A nanobody against a Clostridium Cache domain-containing protein

We start with a 120-residue nanobody, modeled against a Cache domain-containing protein from Clostridium.

Target: MADKSGNGLNSGGQTVNISDRDYFKTAMSGTSTVSSPLTDKTTKKTLMTYSAPIKNNDQIVWVLSFARDAKEVSDKISTITFRKTVKTCLIDGNGTTIGHYDYKRVQEGENVIEIAKTNTELSELAKNFEKMKAGENGYGEYKFNGDKRVISYYSIPELNCSVGLMG

Starting nanobody: QVQLQESGGGLVQAGGSLRLSCAASGSILRLYLMGWYRQAPGKQRELVAHSYSYRTPDYADSVKGRFTISRDNAKNTVYLQMNSLKPEDTAVYYCNAKEYNPYDKNEDYWGQGTQVTVSS

Numbering is sequential along each chain. The nanobody's CDR1 and CDR2 lie against the target's helical stretch from E108 to E121, while CDR3 reaches the target's R105, Y142 and F144. All structures and binding effects here are computed estimates that no experiment has tested. Substitutions are always in the binder, and the residues they contact are the target's.

1. We begin with Y32F and Y100D. In CDR1, Y32 hydrogen-bonds to E108 and touches I115; in CDR3, Y100 packs against E110, V112, I115, L122 and L125. This mutant is predicted to engage the target far less tightly than the starting design. No reliable pose emerges, plausibly because aspartate brings charge to a largely hydrophobic patch.

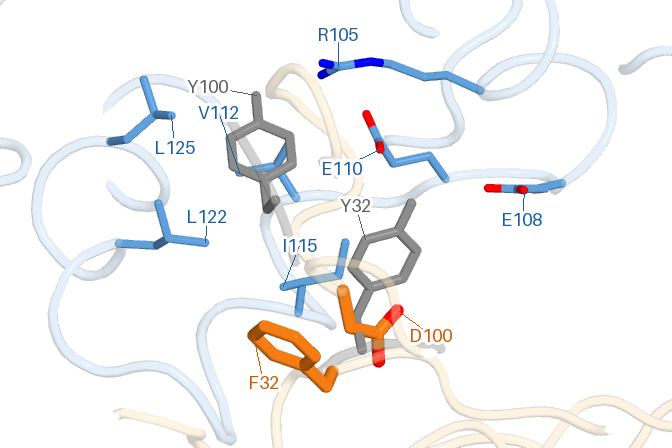
Y32F and Y100D overlaid on the earlier pose near target E108, I115 and L122, with old side chains gray, new ones orange and target residues blue. These views use one predicted model apiece and draw its polar contacts as dashes; a bond that most other predictions lack is treated as absent in the text.

2. Next come E99K and N101V in CDR3. E99 has no steady contact, and N101's backbone bonds to R105. The pair likely favors complex formation, and we keep both. V101 retains that bond, K99 finds no steady partner, and the binder's R30 shifts toward L122 and F144. Reversing a negative charge near an acidic surface may help.

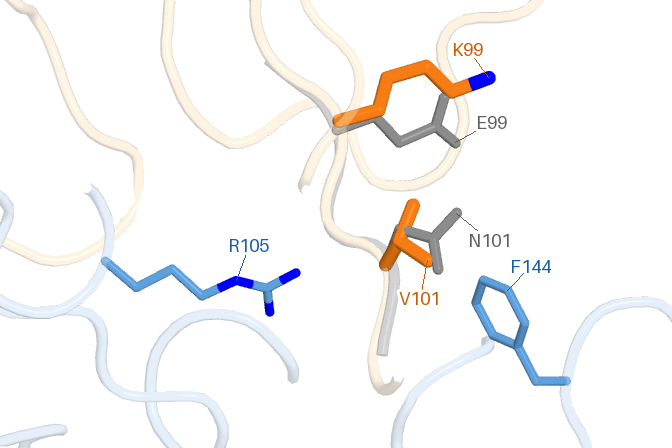
E99K and N101V, with target R105 and F144.

3. Now take Y32W and L33E. Y32 still contacts E108 and I115, while L33 only grazes E108. The mutant's predicted binding underperforms the best design so far. W32 keeps only I115, E33 makes no steady contact, and the binder's R30 loses several contacts. Tryptophan may be too bulky, or the target's E108 may repel the glutamate.

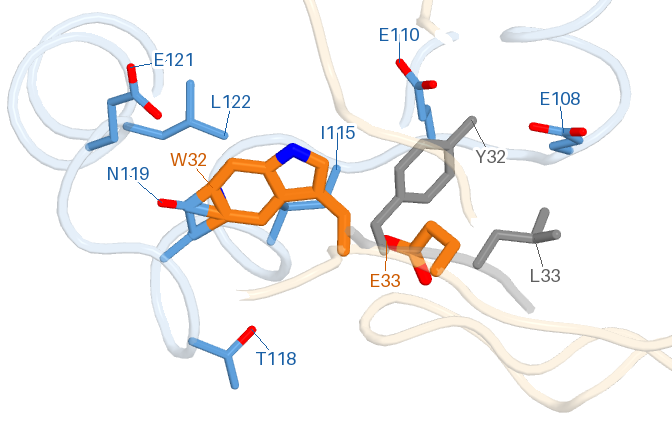
Y32W and L33E, with target E108, E110 and I115.

4. D104T and D108V replace two CDR3 aspartates. D104's backbone bonds to R105, and D108 brushes the target's K104. The binder bearing both is predicted to engage more tightly than the best design so far, so they stay. T104 keeps the bond, and V108 has no steady partner. No new contact explains the gain, though shedding negative charge may again help.

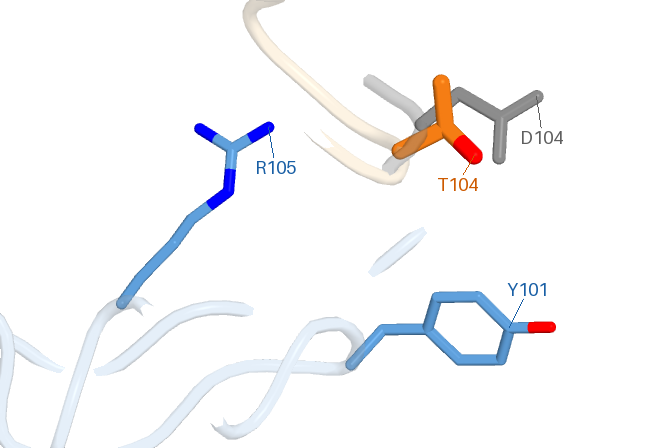
D104T, with target Y101 and R105.

5. Y32L and Y100K replace the tyrosine bonded to E108 and the one covering V112, I115, L122 and L125. Together they likely disfavor complex formation strongly. The model finds no dependable pose. Lysine, like aspartate, probably suits that hydrophobic patch poorly, although position 32 changes both times too.

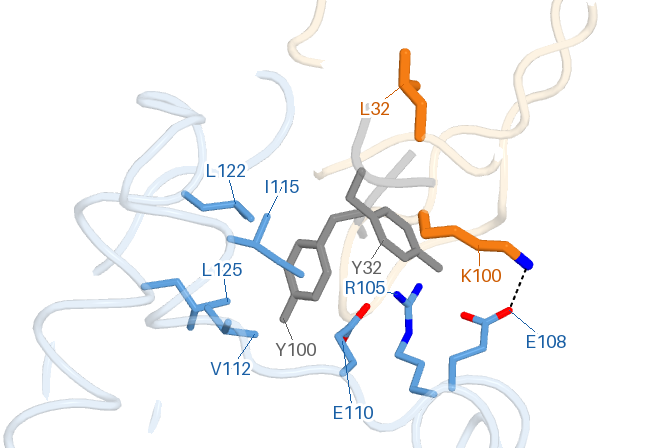
Y32L and Y100K, with target E108, I115, L122 and L125.

6. Consider Y32M and T104G. Y32 contacts E108 and I115, and T104's backbone bonds to R105. This mutant's predicted binding outperforms the best design so far, and we carry both forward. M32 packs against E110 and I115, G104's backbone bonds to both Y101 and R105, and the binder's L33 settles against E108. Flexibility may help at either position; the tyrosine's hydrogen bond appears dispensable.

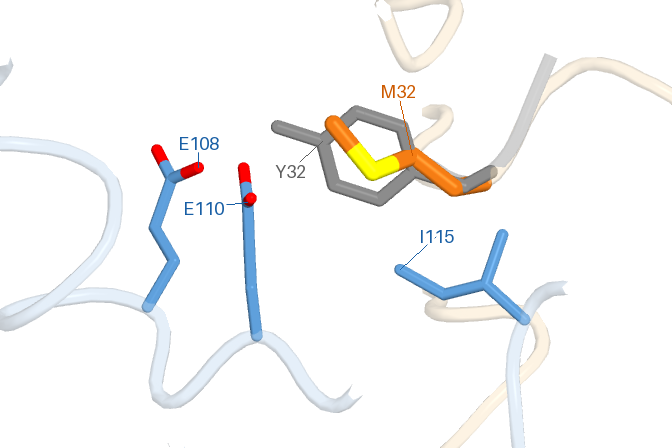
Y32M, with target E108, E110 and I115.

7. We turn to Y54L and G104P. In CDR2, Y54 bonds to E108's backbone and lies against G109, E110, E114 and I115; G104 bonds to Y101 and R105. The modeled binder engages far less tightly than the best design so far. No pose is trustworthy. Leucine cannot supply tyrosine's hydrogen bond, and proline restricts the backbone and lacks an amide hydrogen, so either could be responsible.

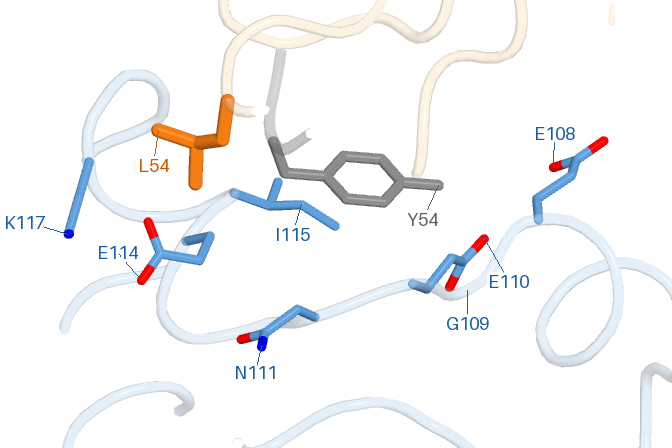
Y54L overlaid on the earlier pose, with target E108, E114 and I115.

8. L29S and N106S introduce two serines. L29 packs against T118 and bonds to it through the backbone, while N106 hydrogen-bonds to R105 and E110. The pair likely disfavors complex formation strongly. Neither serine holds a steady contact, the pose shifts, and a salt bridge that the binder's K99 has by now formed with E121 breaks. Serine may be too short at either site.

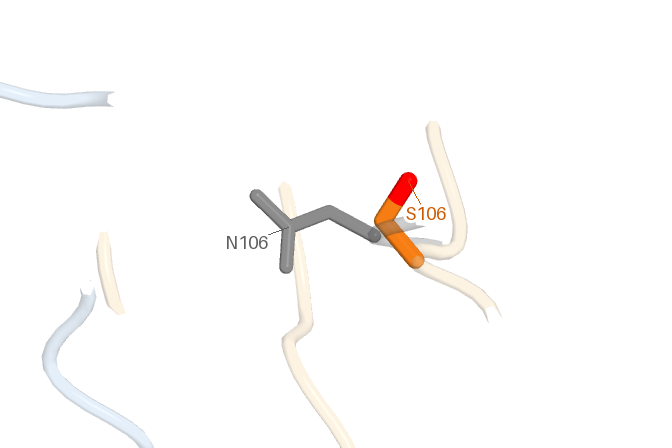
N106S, with the earlier binder superposed on the mutant's pose and no target residue near enough to draw.

9. Now for Y54H and Y103N. Y54 lies along E108 to I115; Y103 bonds to T85's backbone and packs against T85, K87, R149 and M166. Predicted binding falls far below the best design so far. H54 keeps most contacts, and N103 bonds to the backbones of T85, M166 and G167 but packs only against K87. Extra hydrogen bonds apparently cannot replace the ring's packing.

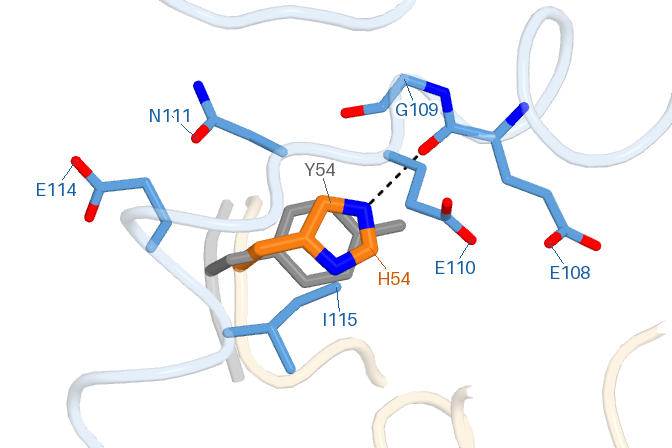
Y54H, with target E108, G109, E114 and I115.

10. P102M and Y103R alter neighbors in CDR3. P102 nestles against L122, L125, Y142 and F144, and Y103 lies against K87, R149 and M166. This binder is expected to engage far less tightly than the best design so far. It has no reliable pose. Methionine may loosen the loop, and arginine would face two positive target residues.

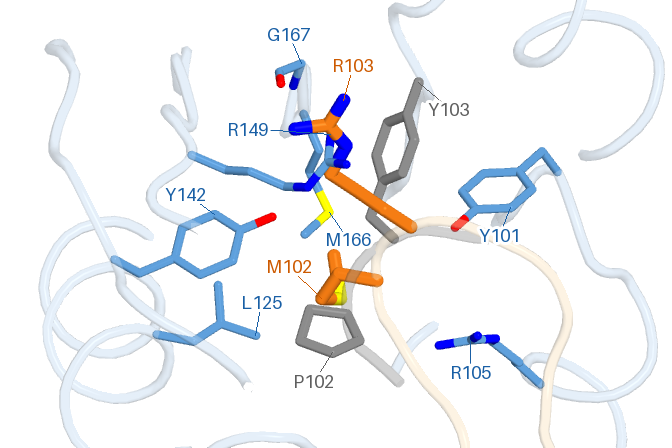
P102M and Y103R overlaid on the earlier pose, with target Y142, R149 and M166.

11. Y54R and P102L replace the ring beside E114 and I115 and the proline against Y142 and F144. They likely disfavor complex formation strongly. Again the pose is uncertain. Leucine is hydrophobic too, so proline's shape may matter, though losing Y54 could equally explain this.

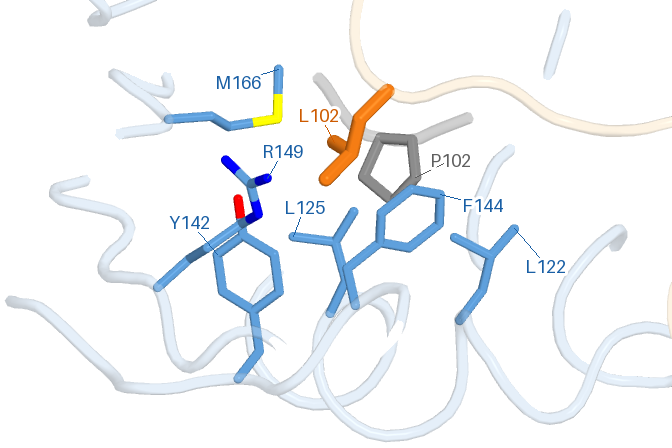
P102L, with target L122, L125, Y142 and F144.

12. Next are P102Y and G104E, where proline fills the hydrophobic site and glycine bonds to Y101 and R105. The mutant's computed binding greatly underperforms the best design so far. No convincing pose appears. Two larger side chains may crowd this turn, and glutamate restores a negative charge.

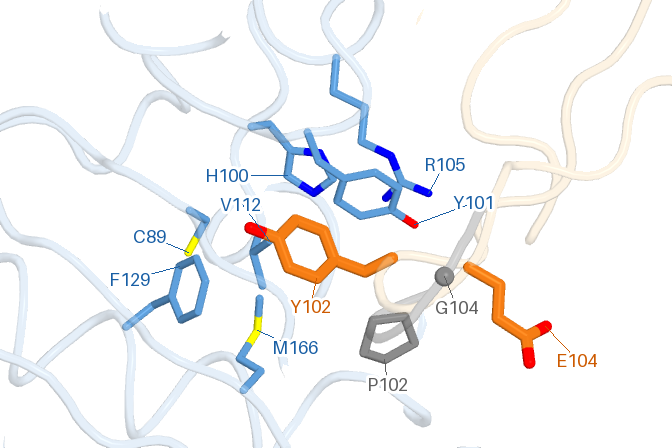
P102Y and G104E, with target Y101, R105 and V112.

13. Take L29E and Y100L. L29 rests on T118, and Y100 spans the patch from E110 to L125. The binder bearing these is predicted to engage far less tightly than the best design so far. E29 has no steady partner, and L100 turns up elsewhere, against the target's F82 and Y101. Hydrophobicity alone may not hold position 100 in place.

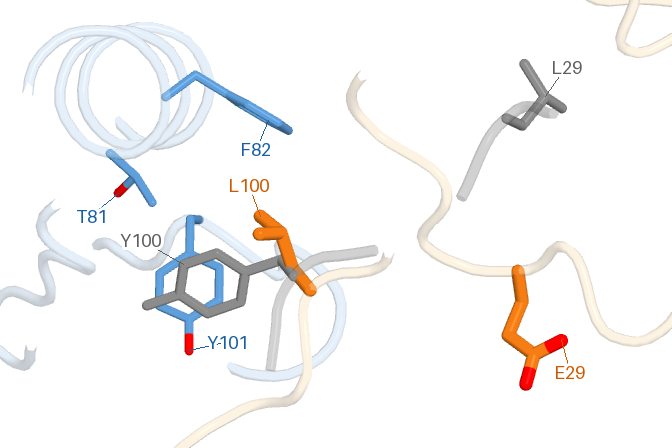
L29E and Y100L, with the earlier binder superposed on the mutant's pose near target T81, F82 and Y101.

14. R30L and R55M remove two arginines. R30 packs against N119 and E121, and R55 bonds to E108's backbone. The pair likely disfavors complex formation strongly. Without a dependable pose, we can only infer that positive charge or hydrogen bonding matters along this acidic face.

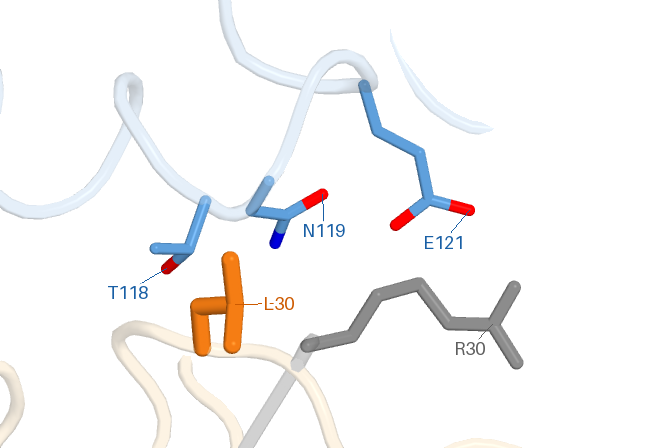
R30L overlaid on the earlier pose, with target T118, N119 and E121.

15. Y100V comes with G104E. Y100 covers the hydrophobic patch, and G104 bonds to Y101 and R105. Predicted binding greatly underperforms the best design so far. E104 preserves both backbone bonds, but V100 reaches only L122. Lost packing is the likelier cause, though the added charge may contribute.

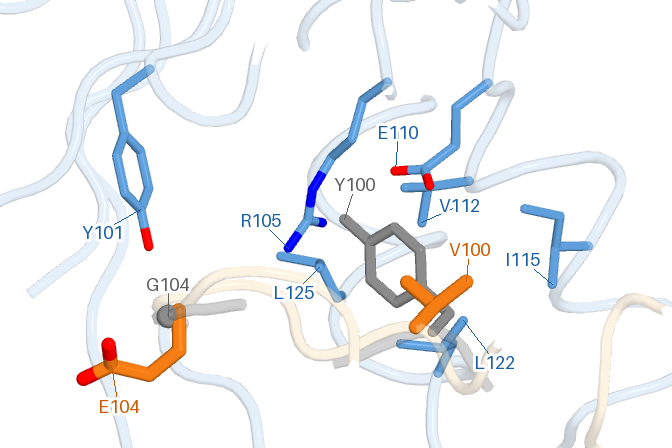
Y100V and G104E, with target Y101, R105 and L122.

16. Y100I and Y103Q replace the tyrosines facing L125 and M166, respectively. This binder is predicted to engage far less tightly than the best design so far. I100 misses V112 and L125, while Q103 adds hydrogen bonds to M166 and R149 but stops packing against T85 and R149. Both sites seem to prefer a broad ring.

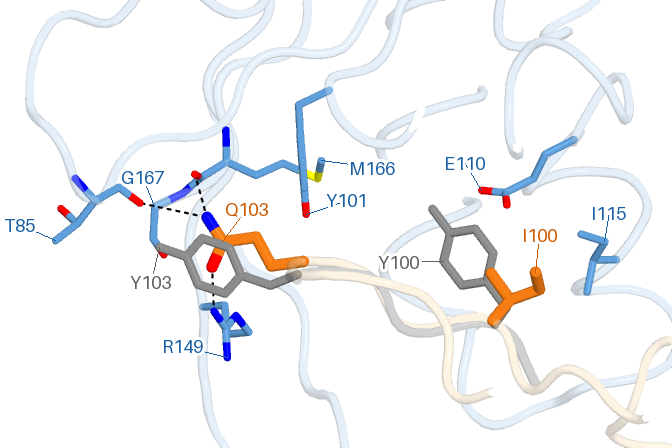
Y100I and Y103Q, with target T85, I115, R149 and M166.

The best design overall is mutant 6, carrying Y32M, E99K, N101V, D104G and D108V. It has a confidently modeled interface and far better predicted binding than the start.

Final nanobody: QVQLQESGGGLVQAGGSLRLSCAASGSILRLMLMGWYRQAPGKQRELVAHSYSYRTPDYADSVKGRFTISRDNAKNTVYLQMNSLKPEDTAVYYCNAKKYVPYGKNEVYWGQGTQVTVSS

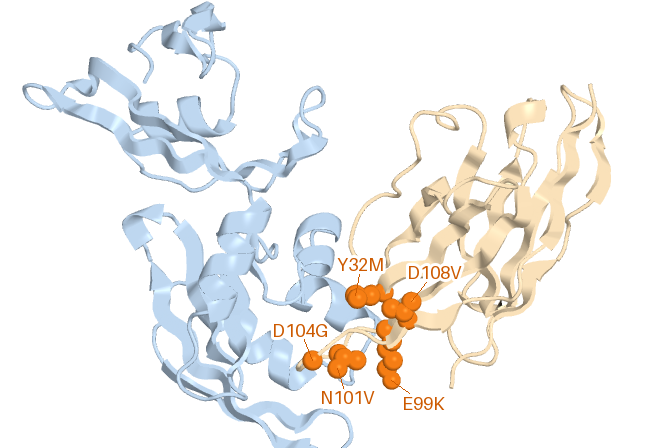
The final complex, with the target pale blue, the binder pale orange and side chains that differ from the start as orange spheres.

So what does this target want? Substitutions always come in pairs here, so individual credit is inferred. The predictions favor a CDR3 with tyrosine at 100 over the hydrophobic patch, compact proline at 102 against Y142 and F144, and tyrosine at 103 against K87, R149 and M166. Binder positions 101 and 104 contribute backbone bonds, with valine and glycine serving well, and N106 bridges the target's R105 and E110.

Along the target's helical face, the models favor methionine at binder position 32, tyrosine at 54, leucines at 29 and 33, and positive residues at 30, 55, 98 and 99 near the target's E108 and E121. They argue against adding acidic side chains, replacing P102, or trading the tyrosines at 54, 100 and 103 for smaller or charged residues, even when new hydrogen bonds form.